# Replacements in a nanobody against a CSD domain-containing protein

Target, a CSD domain-containing protein: MAKGTVKWFNPTKGYGFIQPSNGGKDVFVHISAVEKAGLSTLNEGQSVEYEEVANRGKTSAENLKV

Starting nanobody, numbered sequentially along its chain: EVQLVESGGGVVQPGGSLRLSCAASGFTMRGEIMYWYRQAAGIERELIARILSAGSAAYVDSVKGRFTISRDNSENTMYLQMNSLRAEDTGLYYCAKIDFDDSDYVHFIWGQGTLVTVSS

Predicted starting complex, target first:
């Protein structure tokens, strides 16, 4: 599992970004992954654990834990 | 080739209704978040509604209760039912999908837009 900090999340748009703790490119997170974790949103600055999942050459955050 | 083609715009009086369509080609709409944006003269495009693959919809406050977004994945088409139209709804209406992300920015694929004019 990777660790990061929520950079921003917009539940109306249905996505946001996580800034990885180790540096590197921000990771896209879809609201479906947020809802699967039992959450309605993510907050700027919130600590989160996640798995990076590749799908069609794109990487997104899944299996979120807060 | 990925394309989005909007239709259904026109001129209506305040309080009127319009139904916009967004026909997708070159990709399967199922699995995608689909968006409606609008652009009034002199301002940037603004999000008005989005719909998830399973049909869950969200709206900005200015259109809640008046606009309904829907999708028909089998026809590869998205719709926007606009009721109780106001002059402030005048603008060019775009459908969009996410193309790719770049750092914390998301790039969209856009249609050409369909013009909605609300005037007496």
């Amino acid at each position: 599992m990777a660790k990061g900090t929520v950079k921003w999340f917009n539940p109306t748009k249905g996505y946001g970004f996580i800034q990885p703790s180790n540096g590197g490119k921000d990771v896209f997170v879809h609201i479906s992954a947020v809802e699967k974790a039992g959450l309605s949103t993510l907050n700027e600055g919130q600590s989160v654990e996640y798995e990076e999942v590749a799908n069609r050459g794109k990487t997104s955050a899944e299996n979120l834990k807060v | 080739e990925v394309q989005l083609v909007e239709s259904g715009g026109g001129v209506v009086q305040p309080g009127g209704s319009l139904r916009l369509s967004c026909a997708a080609s070159g990709f399967t709409m199922r699995g995608e978040i689909m968006y409606w944006y609008r652009q009034a003269a002199g301002i940037e495009r603004e999000l008005i509604a989005r719909i998830l693959s399973a049909g869950s919809a969200a709206y900005v406050d200015s259109v809640k209760g008046r606009f309904t977004i829907s999708r028909d994945n089998s026809e590869n088409t998205m719709y926007l039912q606009m009721n109780s139209l106001r002059a402030e709804d005048t603008g060019l209406y775009y459908c969009a999908k996410i193309d790719f992300d770049d750092s914390d920015y998301v790039h969209f694929i856009w249609g050409q837009g369909t013009l909605v004019t609300v005037s007496s």

All structures and binding outcomes here are computed, not measured.

## Variant 1: p.Phe100Gln, p.Asp104Ser, p.Phe108Tyr

Problem: How do three polar, uncharged replacements in CDR3 affect the starting nanobody?

Solution: Predicted binding is stronger. Binder Phe100 only grazes target Lys58, whereas Gln100 packs against target Phe28 and Lys58 and forms hydrogen bonds with Lys58 and the Thr59 backbone. Ser104 gives up the aspartate's salt bridge to target Lys7 and contact with Phe17, but removes a negative charge beside target Asp26. Tyr108 stays peripheral. New hydrogen bonds and less repulsion plausibly contribute, and this variant becomes the current lead.

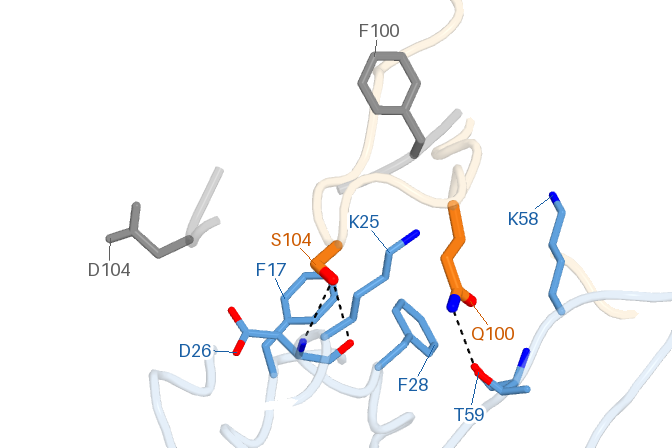
p.Asp104Ser and p.Phe100Gln (old side chains gray, new orange) near target Asp26, Phe28 and Lys58 (blue), with the old binder laid onto the new pose. The close-ups each come from a single predicted structure, whose polar contacts are dashed; some don't hold up in repeat predictions, and the text doesn't count them.

## Variant 2: p.Arg50Val, p.Ile98Met

Problem: What follows from a short hydrophobic residue in CDR2 and a flexible one in CDR3?

Solution: Computed binding goes down sharply, and no reliable pose emerges. In the current lead, Arg50 hydrogen-bonds to the backbone of target Pro11 and Thr12, which a valine side chain cannot do. Methionine may also disturb the fit of position 98 against target Tyr15 and Phe28. Neither replacement is kept.

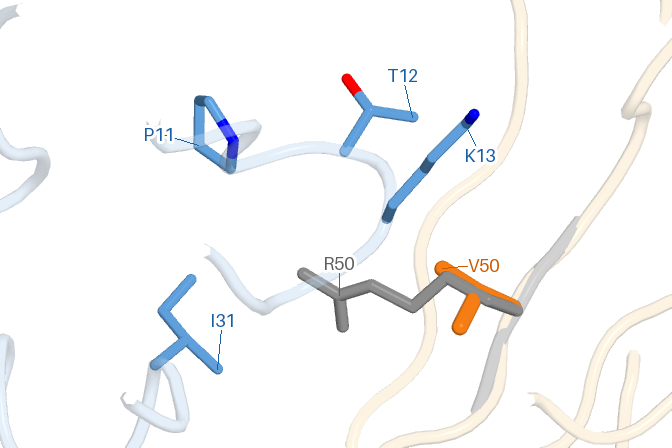
p.Arg50Val, laid onto the earlier pose, near target Pro11 and Thr12.

## Variant 3: p.Arg30Lys, p.Tyr35Phe, p.Tyr108Asn

Problem: How do two conservative CDR1 replacements fare alongside a smaller CDR3 residue?

Solution: The variant is a far poorer predicted binder, cannot be placed confidently, and is dropped. Phenylalanine lacks the hydroxyl with which binder Tyr35 presumably bonds to the target Lys13 backbone. Binder Arg30 and Tyr108 only brush the target, making that hydroxyl the likeliest, though unproven, explanation.

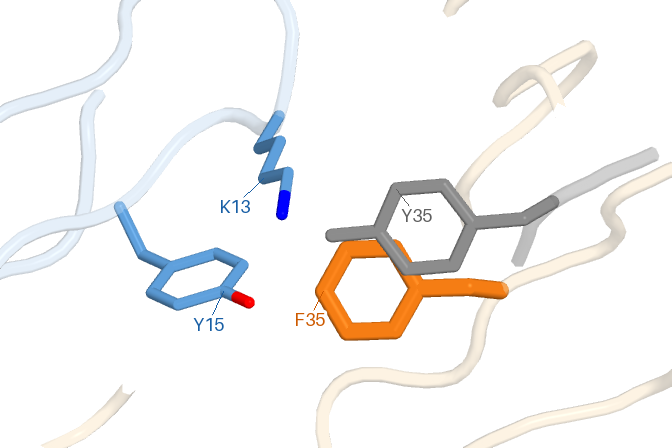
p.Tyr35Phe beside target Lys13 and Tyr15.

## Variant 4: p.Leu52Thr, p.Ile98Tyr, p.Gln100Glu

Problem: What happens when CDR2 gains polarity and CDR3 gains bulk and charge?

Solution: Predicted binding is much weaker, with no dependable pose, so the current lead stands. Its Leu52 rests on target Ile31, Ile98 on target Tyr15 and Phe28, and Gln100 on target Phe28 and Lys58. Threonine offers less hydrophobic surface, tyrosine may crowd the rings, and glutamate may be costly to bury.

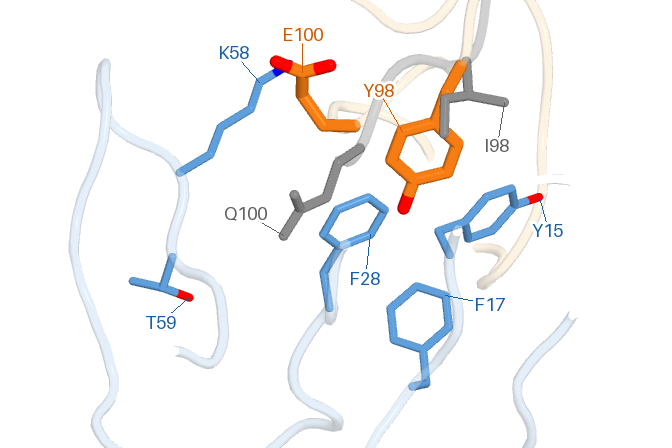
p.Gln100Glu and p.Ile98Tyr, laid onto the earlier pose, near target Tyr15, Phe28 and Lys58.

## Variant 5: p.Ala58Leu, p.Asp102Gly

Problem: What comes of enlarging a CDR2 side chain and removing one from CDR3?

Solution: The variant is predicted to bind far worse and is discarded, its pose unresolved. Binder Ala58 and Asp102 only skim target Thr12 and Lys25, respectively, so the contacts explain little. Leucine might lack room, or glycine might loosen the loop.

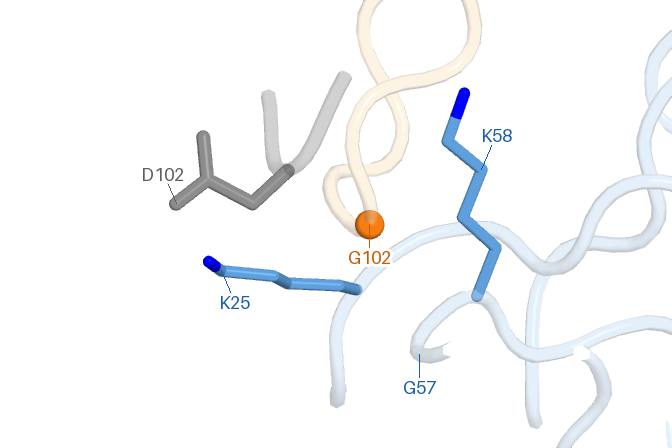
p.Asp102Gly, laid onto the earlier pose, near target Lys25 and Lys58.

## Variant 6: p.Ile98Tyr, p.Gln100Val

Problem: How does tyrosine at CDR3 position 98 fare when paired with valine at 100?

Solution: Computed binding goes far down, without a trustworthy pose, and the current lead stays. Valine lacks the reach and amide of binder Gln100, which engages target Phe28, Lys58 and Thr59. Tyr98 again may crowd target Tyr15 and Phe28, although neither variant tests it alone.

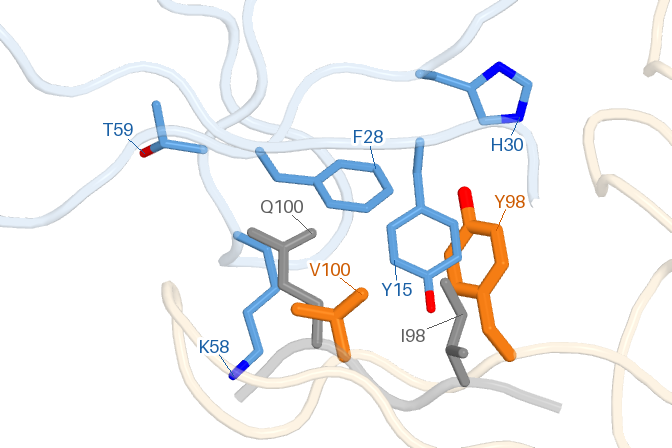
p.Gln100Val and p.Ile98Tyr with target Tyr15, Phe28 and Thr59.

## Variant 7: p.Val106Phe, p.Tyr108Arg

Problem: What do a new ring and a positive charge do late in CDR3?

Solution: Predicted binding is far weaker, and no pose is convincing. Binder Val106 nestles against target Tyr15, Phe17 and Phe28, where phenylalanine may be too large. Arg108 could also repel target Lys13, which the tyrosine lightly touches. Both replacements are dropped.

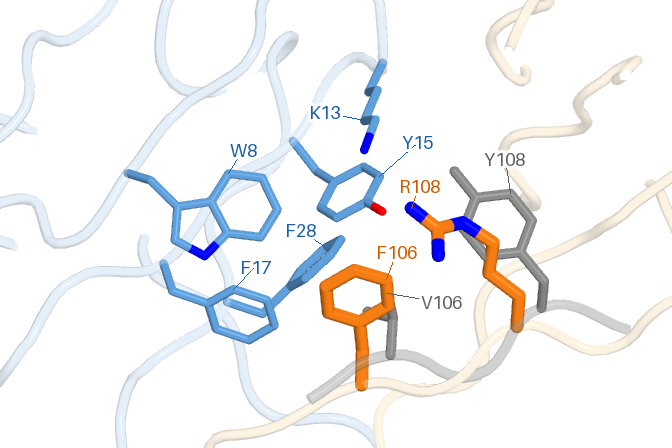
p.Val106Phe and p.Tyr108Arg with target Lys13, Tyr15 and Phe17.

## Variant 8: p.Leu52Ile, p.Ile98Leu, p.Tyr105Arg

Problem: What results from swapping isomers in CDR2 and CDR3 while adding an arginine?

Solution: This is a better predicted binder and becomes the current lead. Binder Leu98 preserves the packing against target Tyr15 and Phe28, Ile52 eases away from target Ile31, and Arg105, like the tyrosine, grazes target Phe17. Binder Asp99 loses its salt bridge to target Lys58. Leucine may suit the rings better, but the contacts do not explain the gain.

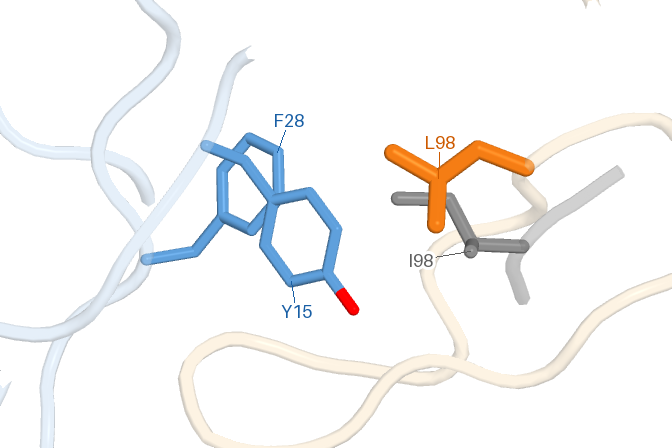
p.Ile98Leu beside target Tyr15 and Phe28.

## Variant 9: p.Ala58Thr, p.Ser103Lys

Problem: How does enlarging two small residues, in CDR2 and CDR3, affect the prediction?

Solution: Computed binding goes down steeply, leaving the pose uncertain. In the current lead, Ala58 sits against target Thr12, while Ser103 pairs backbone to backbone with target Phe28 and contacts Thr59. Such close approaches may leave little room for larger side chains. Neither is retained.

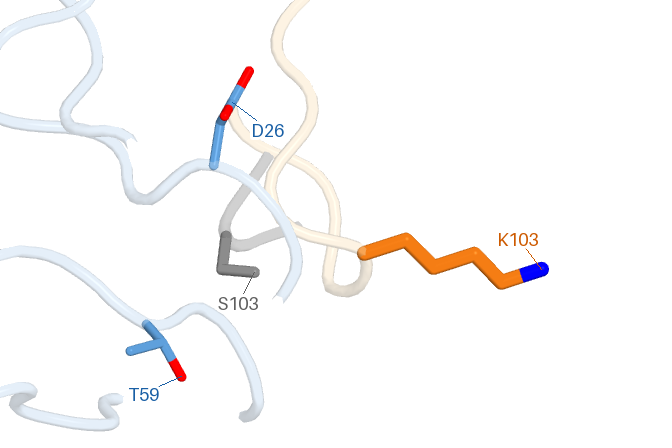
p.Ser103Lys, laid onto the earlier pose, near target Asp26 and Thr59.

## Variant 10: p.Gln100Tyr, p.Ser103Gly, p.Val106Ala

Problem: What if CDR3 gains one ring while two of its residues shrink?

Solution: The variant is predicted to bind worse and is set aside. Binder Tyr100 still meets target Phe28 and Lys58 but loses glutamine's hydrogen bonds. Gly103 loses the backbone bond to target Phe28, and Ala106 packs against only Tyr15 of the target's three rings. Any of these losses could contribute.

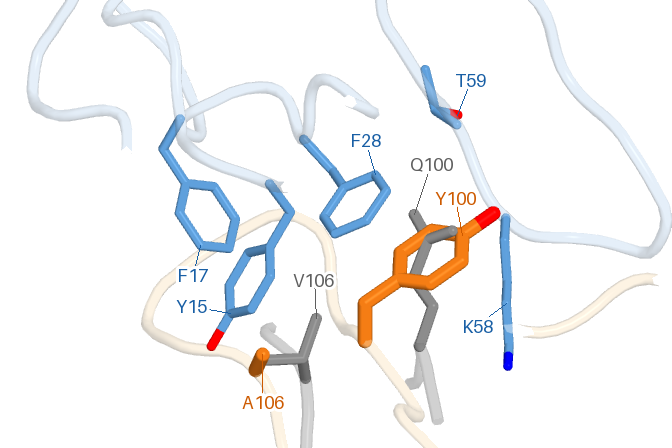
p.Gln100Tyr and p.Val106Ala with target Tyr15, Phe28 and Lys58.

## Variant 11: p.Tyr35Ser, p.Ser103Leu, p.Ser104Asp

Problem: How does a CDR1 serine combine with leucine and a restored aspartate in CDR3?

Solution: Predicted binding is much weaker, so the current lead remains. Binder Ser35 loses the tyrosine's hold on target Lys13, and Leu103 loses the serine's contacts with target Phe28 and Thr59. Asp104 gains a salt bridge to target Lys25 and hydrogen bonds to Thr59, apparently too little compensation.

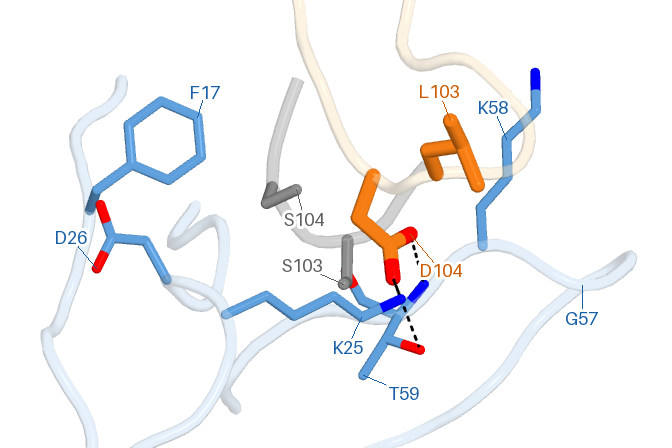
p.Ser104Asp and p.Ser103Leu with target Lys25, Asp26 and Thr59.

## Variant 12: p.Gln100Tyr, p.Asp101Gly

Problem: What do a neighbouring tyrosine and glycine do in CDR3?

Solution: They give a far poorer predicted binder and are not kept. Of glutamine's contacts, binder Tyr100 retains only packing against target Lys58. Position 101 is marginal before and after, yet unchanged Ser103 loses its grip on target Phe28 and Thr59, suggesting that the loop shifts.

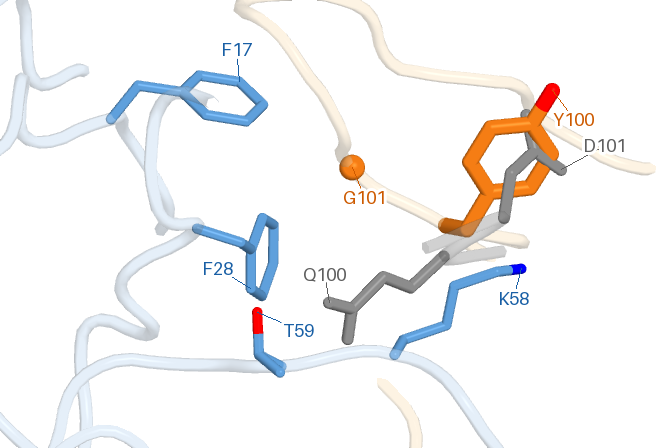
p.Gln100Tyr and p.Asp101Gly with target Phe28, Lys58 and Thr59.

## Variant 13: p.Tyr59Ser, p.Ser103Thr, p.Val106Leu

Problem: What if a CDR2 residue shrinks and two CDR3 residues each gain a carbon?

Solution: Computed binding goes down greatly, and the variant, lacking a reliable pose, is dropped. Binder Tyr59 has no stable target contact, so suspicion falls on CDR3. Branched Thr103 may hinder backbone pairing with target Phe28, and Leu106 may overfill valine's place among the target's rings.

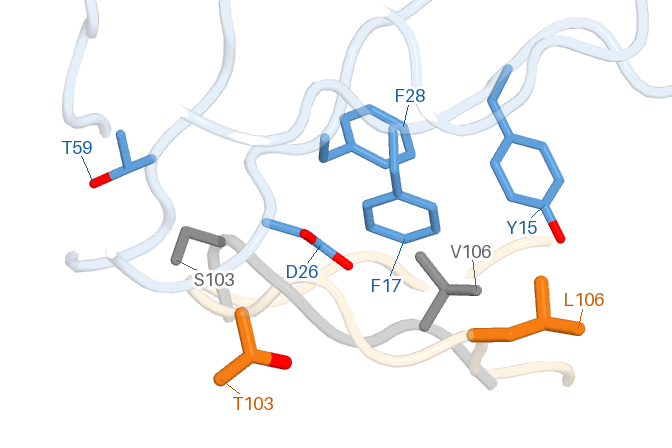
p.Val106Leu and p.Ser103Thr, laid onto the earlier pose, near target Tyr15, Phe17 and Phe28.

## Variant 14: p.Gln100Tyr, p.Asp101Glu, p.Val106Ala

Problem: How do binder Tyr100 and Ala106 fare with a longer acid in CDR3?

Solution: The variant is predicted to bind worse, leaving the current lead unchanged. Tyr100 again lacks glutamine's hydrogen bonds, Ala106 no longer reaches target Phe28, and binder Ser103 loses its backbone bond there. Glu101 makes no lasting contact. A regained salt bridge between binder Asp99 and target Lys58 seems insufficient to compensate.

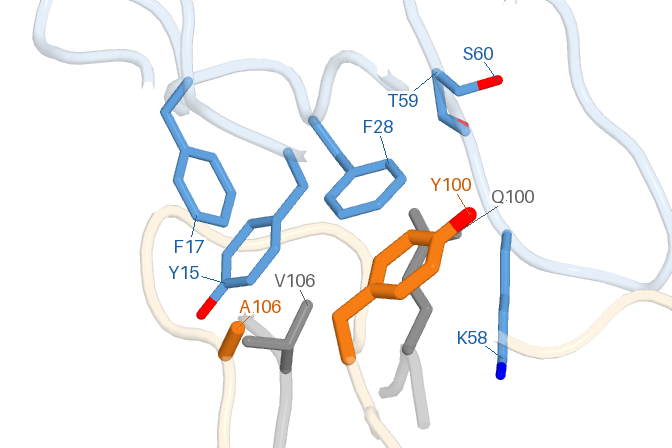
p.Gln100Tyr and p.Val106Ala with target Phe17, Phe28 and Lys58.

## Variant 15: p.Arg105Asp, p.Tyr108Asp

Problem: What is the effect of two more acidic residues in CDR3?

Solution: Predicted binding is weaker, and neither is kept. Both old residues touch the target only lightly. Binder Asp108 gains a salt bridge to target Lys13, Asp105 has no steady partner, and Ala58 loses its packing against target Thr12. The cause is unclear, but the new charge pair does not ensure a gain.

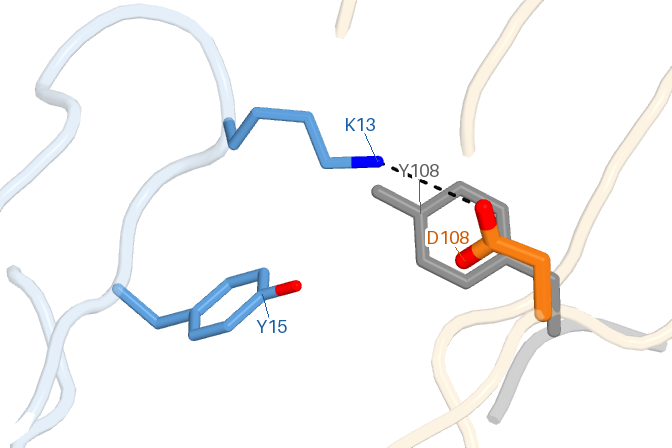
p.Tyr108Asp beside target Lys13 and Tyr15.

## Variant 16: p.Tyr59Asp, p.Ser103Ala, p.Tyr108His

Problem: What follows from replacing tyrosines in CDR2 and CDR3 and removing a serine hydroxyl?

Solution: The result is a poorer predicted binder, so the current lead holds. Binder Ala103 keeps the backbone bond to target Phe28 but loses contact with Thr59. Asp59 and His108 have no steady target partners, and Ala58 slips from target Thr12. Several small losses may add up.

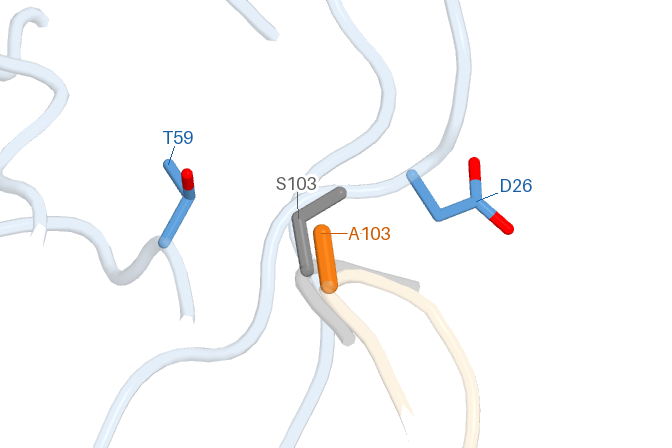
p.Ser103Ala near target Asp26 and Thr59.

## Variant 17: p.Ala57Ile, p.Asp101Glu

Problem: How does a bulkier CDR2 residue combine with a longer CDR3 acid?

Solution: Computed binding goes up, making this the current lead. Binder position 57 has no stable target contact before or after, and Glu101 loses aspartate's faint touch on target Lys58. Binder Ile52 now packs against target His30, but it also does so in poorer variants. The contacts leave this gain unexplained.

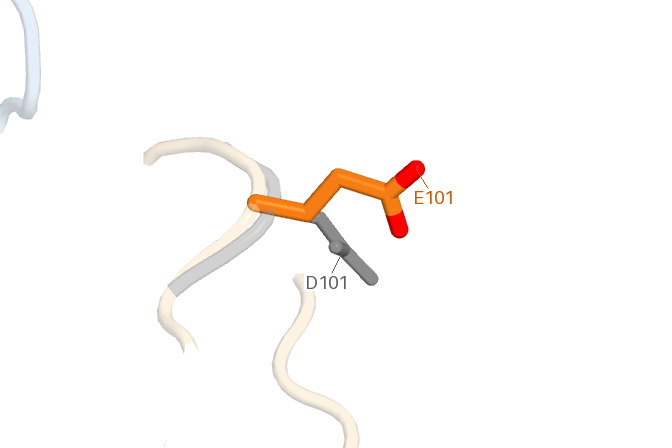
p.Asp101Glu, with no target residue close enough to be drawn.

## Variant 18: p.Tyr35Pro, p.Arg50Lys, p.Arg105Tyr

Problem: What happens with proline in CDR1, lysine in CDR2 and tyrosine back in CDR3?

Solution: Predicted binding is far weaker, with no credible pose, and the variant is discarded. Proline cannot reproduce binder Tyr35's hydrogen bond to target Lys13. Lys50 keeps the charge but may not bridge the backbone of target Pro11 and Thr12 as arginine does. Binder Arg105 merely brushes target Phe17.

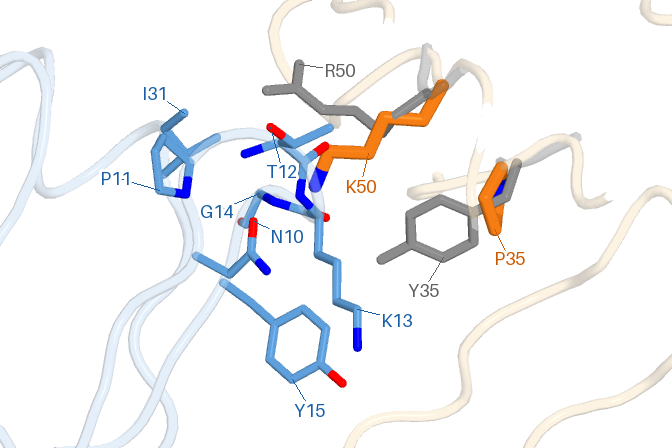
p.Arg50Lys and p.Tyr35Pro, laid onto the earlier pose, near target Pro11, Thr12 and Lys13.

## Variant 19: p.Ile52Thr, p.Leu98His, p.Val106Leu

Problem: What if CDR2 and CDR3 each gain a polar residue while a CDR3 valine grows?

Solution: The variant is predicted to bind much worse, has no clear pose, and is not kept. Binder Ile52 lies against target His30, while Leu98 and Val106 cover the target's aromatic patch. Added polarity and a longer side chain at 106 could each upset that packing.

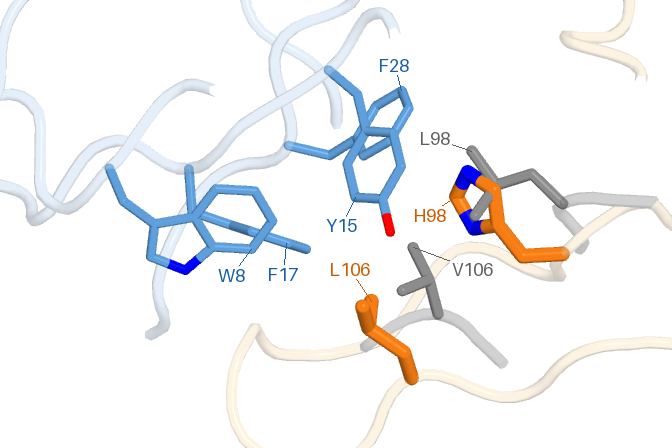
p.Val106Leu and p.Leu98His with target Tyr15, Phe17 and Phe28.

## What the target wants from a binder

The best design is variant 17, predicted to bind far better than the start, with a moderately confident modelled interface. It carries p.Leu52Ile, p.Ala57Ile, p.Ile98Leu, p.Phe100Gln, p.Asp101Glu, p.Asp104Ser, p.Tyr105Arg and p.Phe108Tyr.

Final nanobody: EVQLVESGGGVVQPGGSLRLSCAASGFTMRGEIMYWYRQAAGIERELIARIISAGSIAYVDSVKGRFTISRDNSENTMYLQMNSLRAEDTGLYYCAKLDQEDSSRVHYIWGQGTLVTVSS

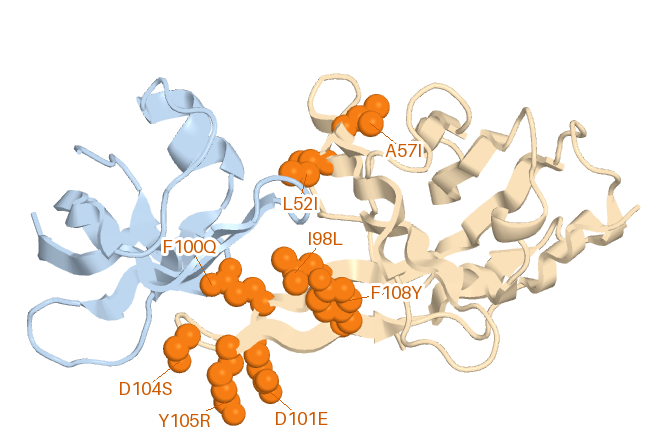
The final complex, with the target pale blue, the binder pale orange and side chains that differ from the start as orange spheres.

Because replacements always come in groups, preferences at single positions are inferences. Over target Tyr15, Phe17 and Phe28, the predictions favor moderately sized aliphatic side chains: binder Leu98 and Val106. Nearby, they favor Gln100 for packing and hydrogen bonding, small Ser103 for backbone pairing with target Phe28, and neutral Ser104 beside target Asp26. On the target's Pro11 to Lys13 loop, they favor the hydrogen-bond donors Tyr35 and Arg50, supported by Leu47 and small Ala58. Binder Ile33 and Ile52 cover target His30.

The predictions disfavor rings at binder positions 98 and 100, resizing 103 or 106, enlarging 58, and giving up hydrogen bonds to the target backbone, even when a new salt bridge appears in exchange.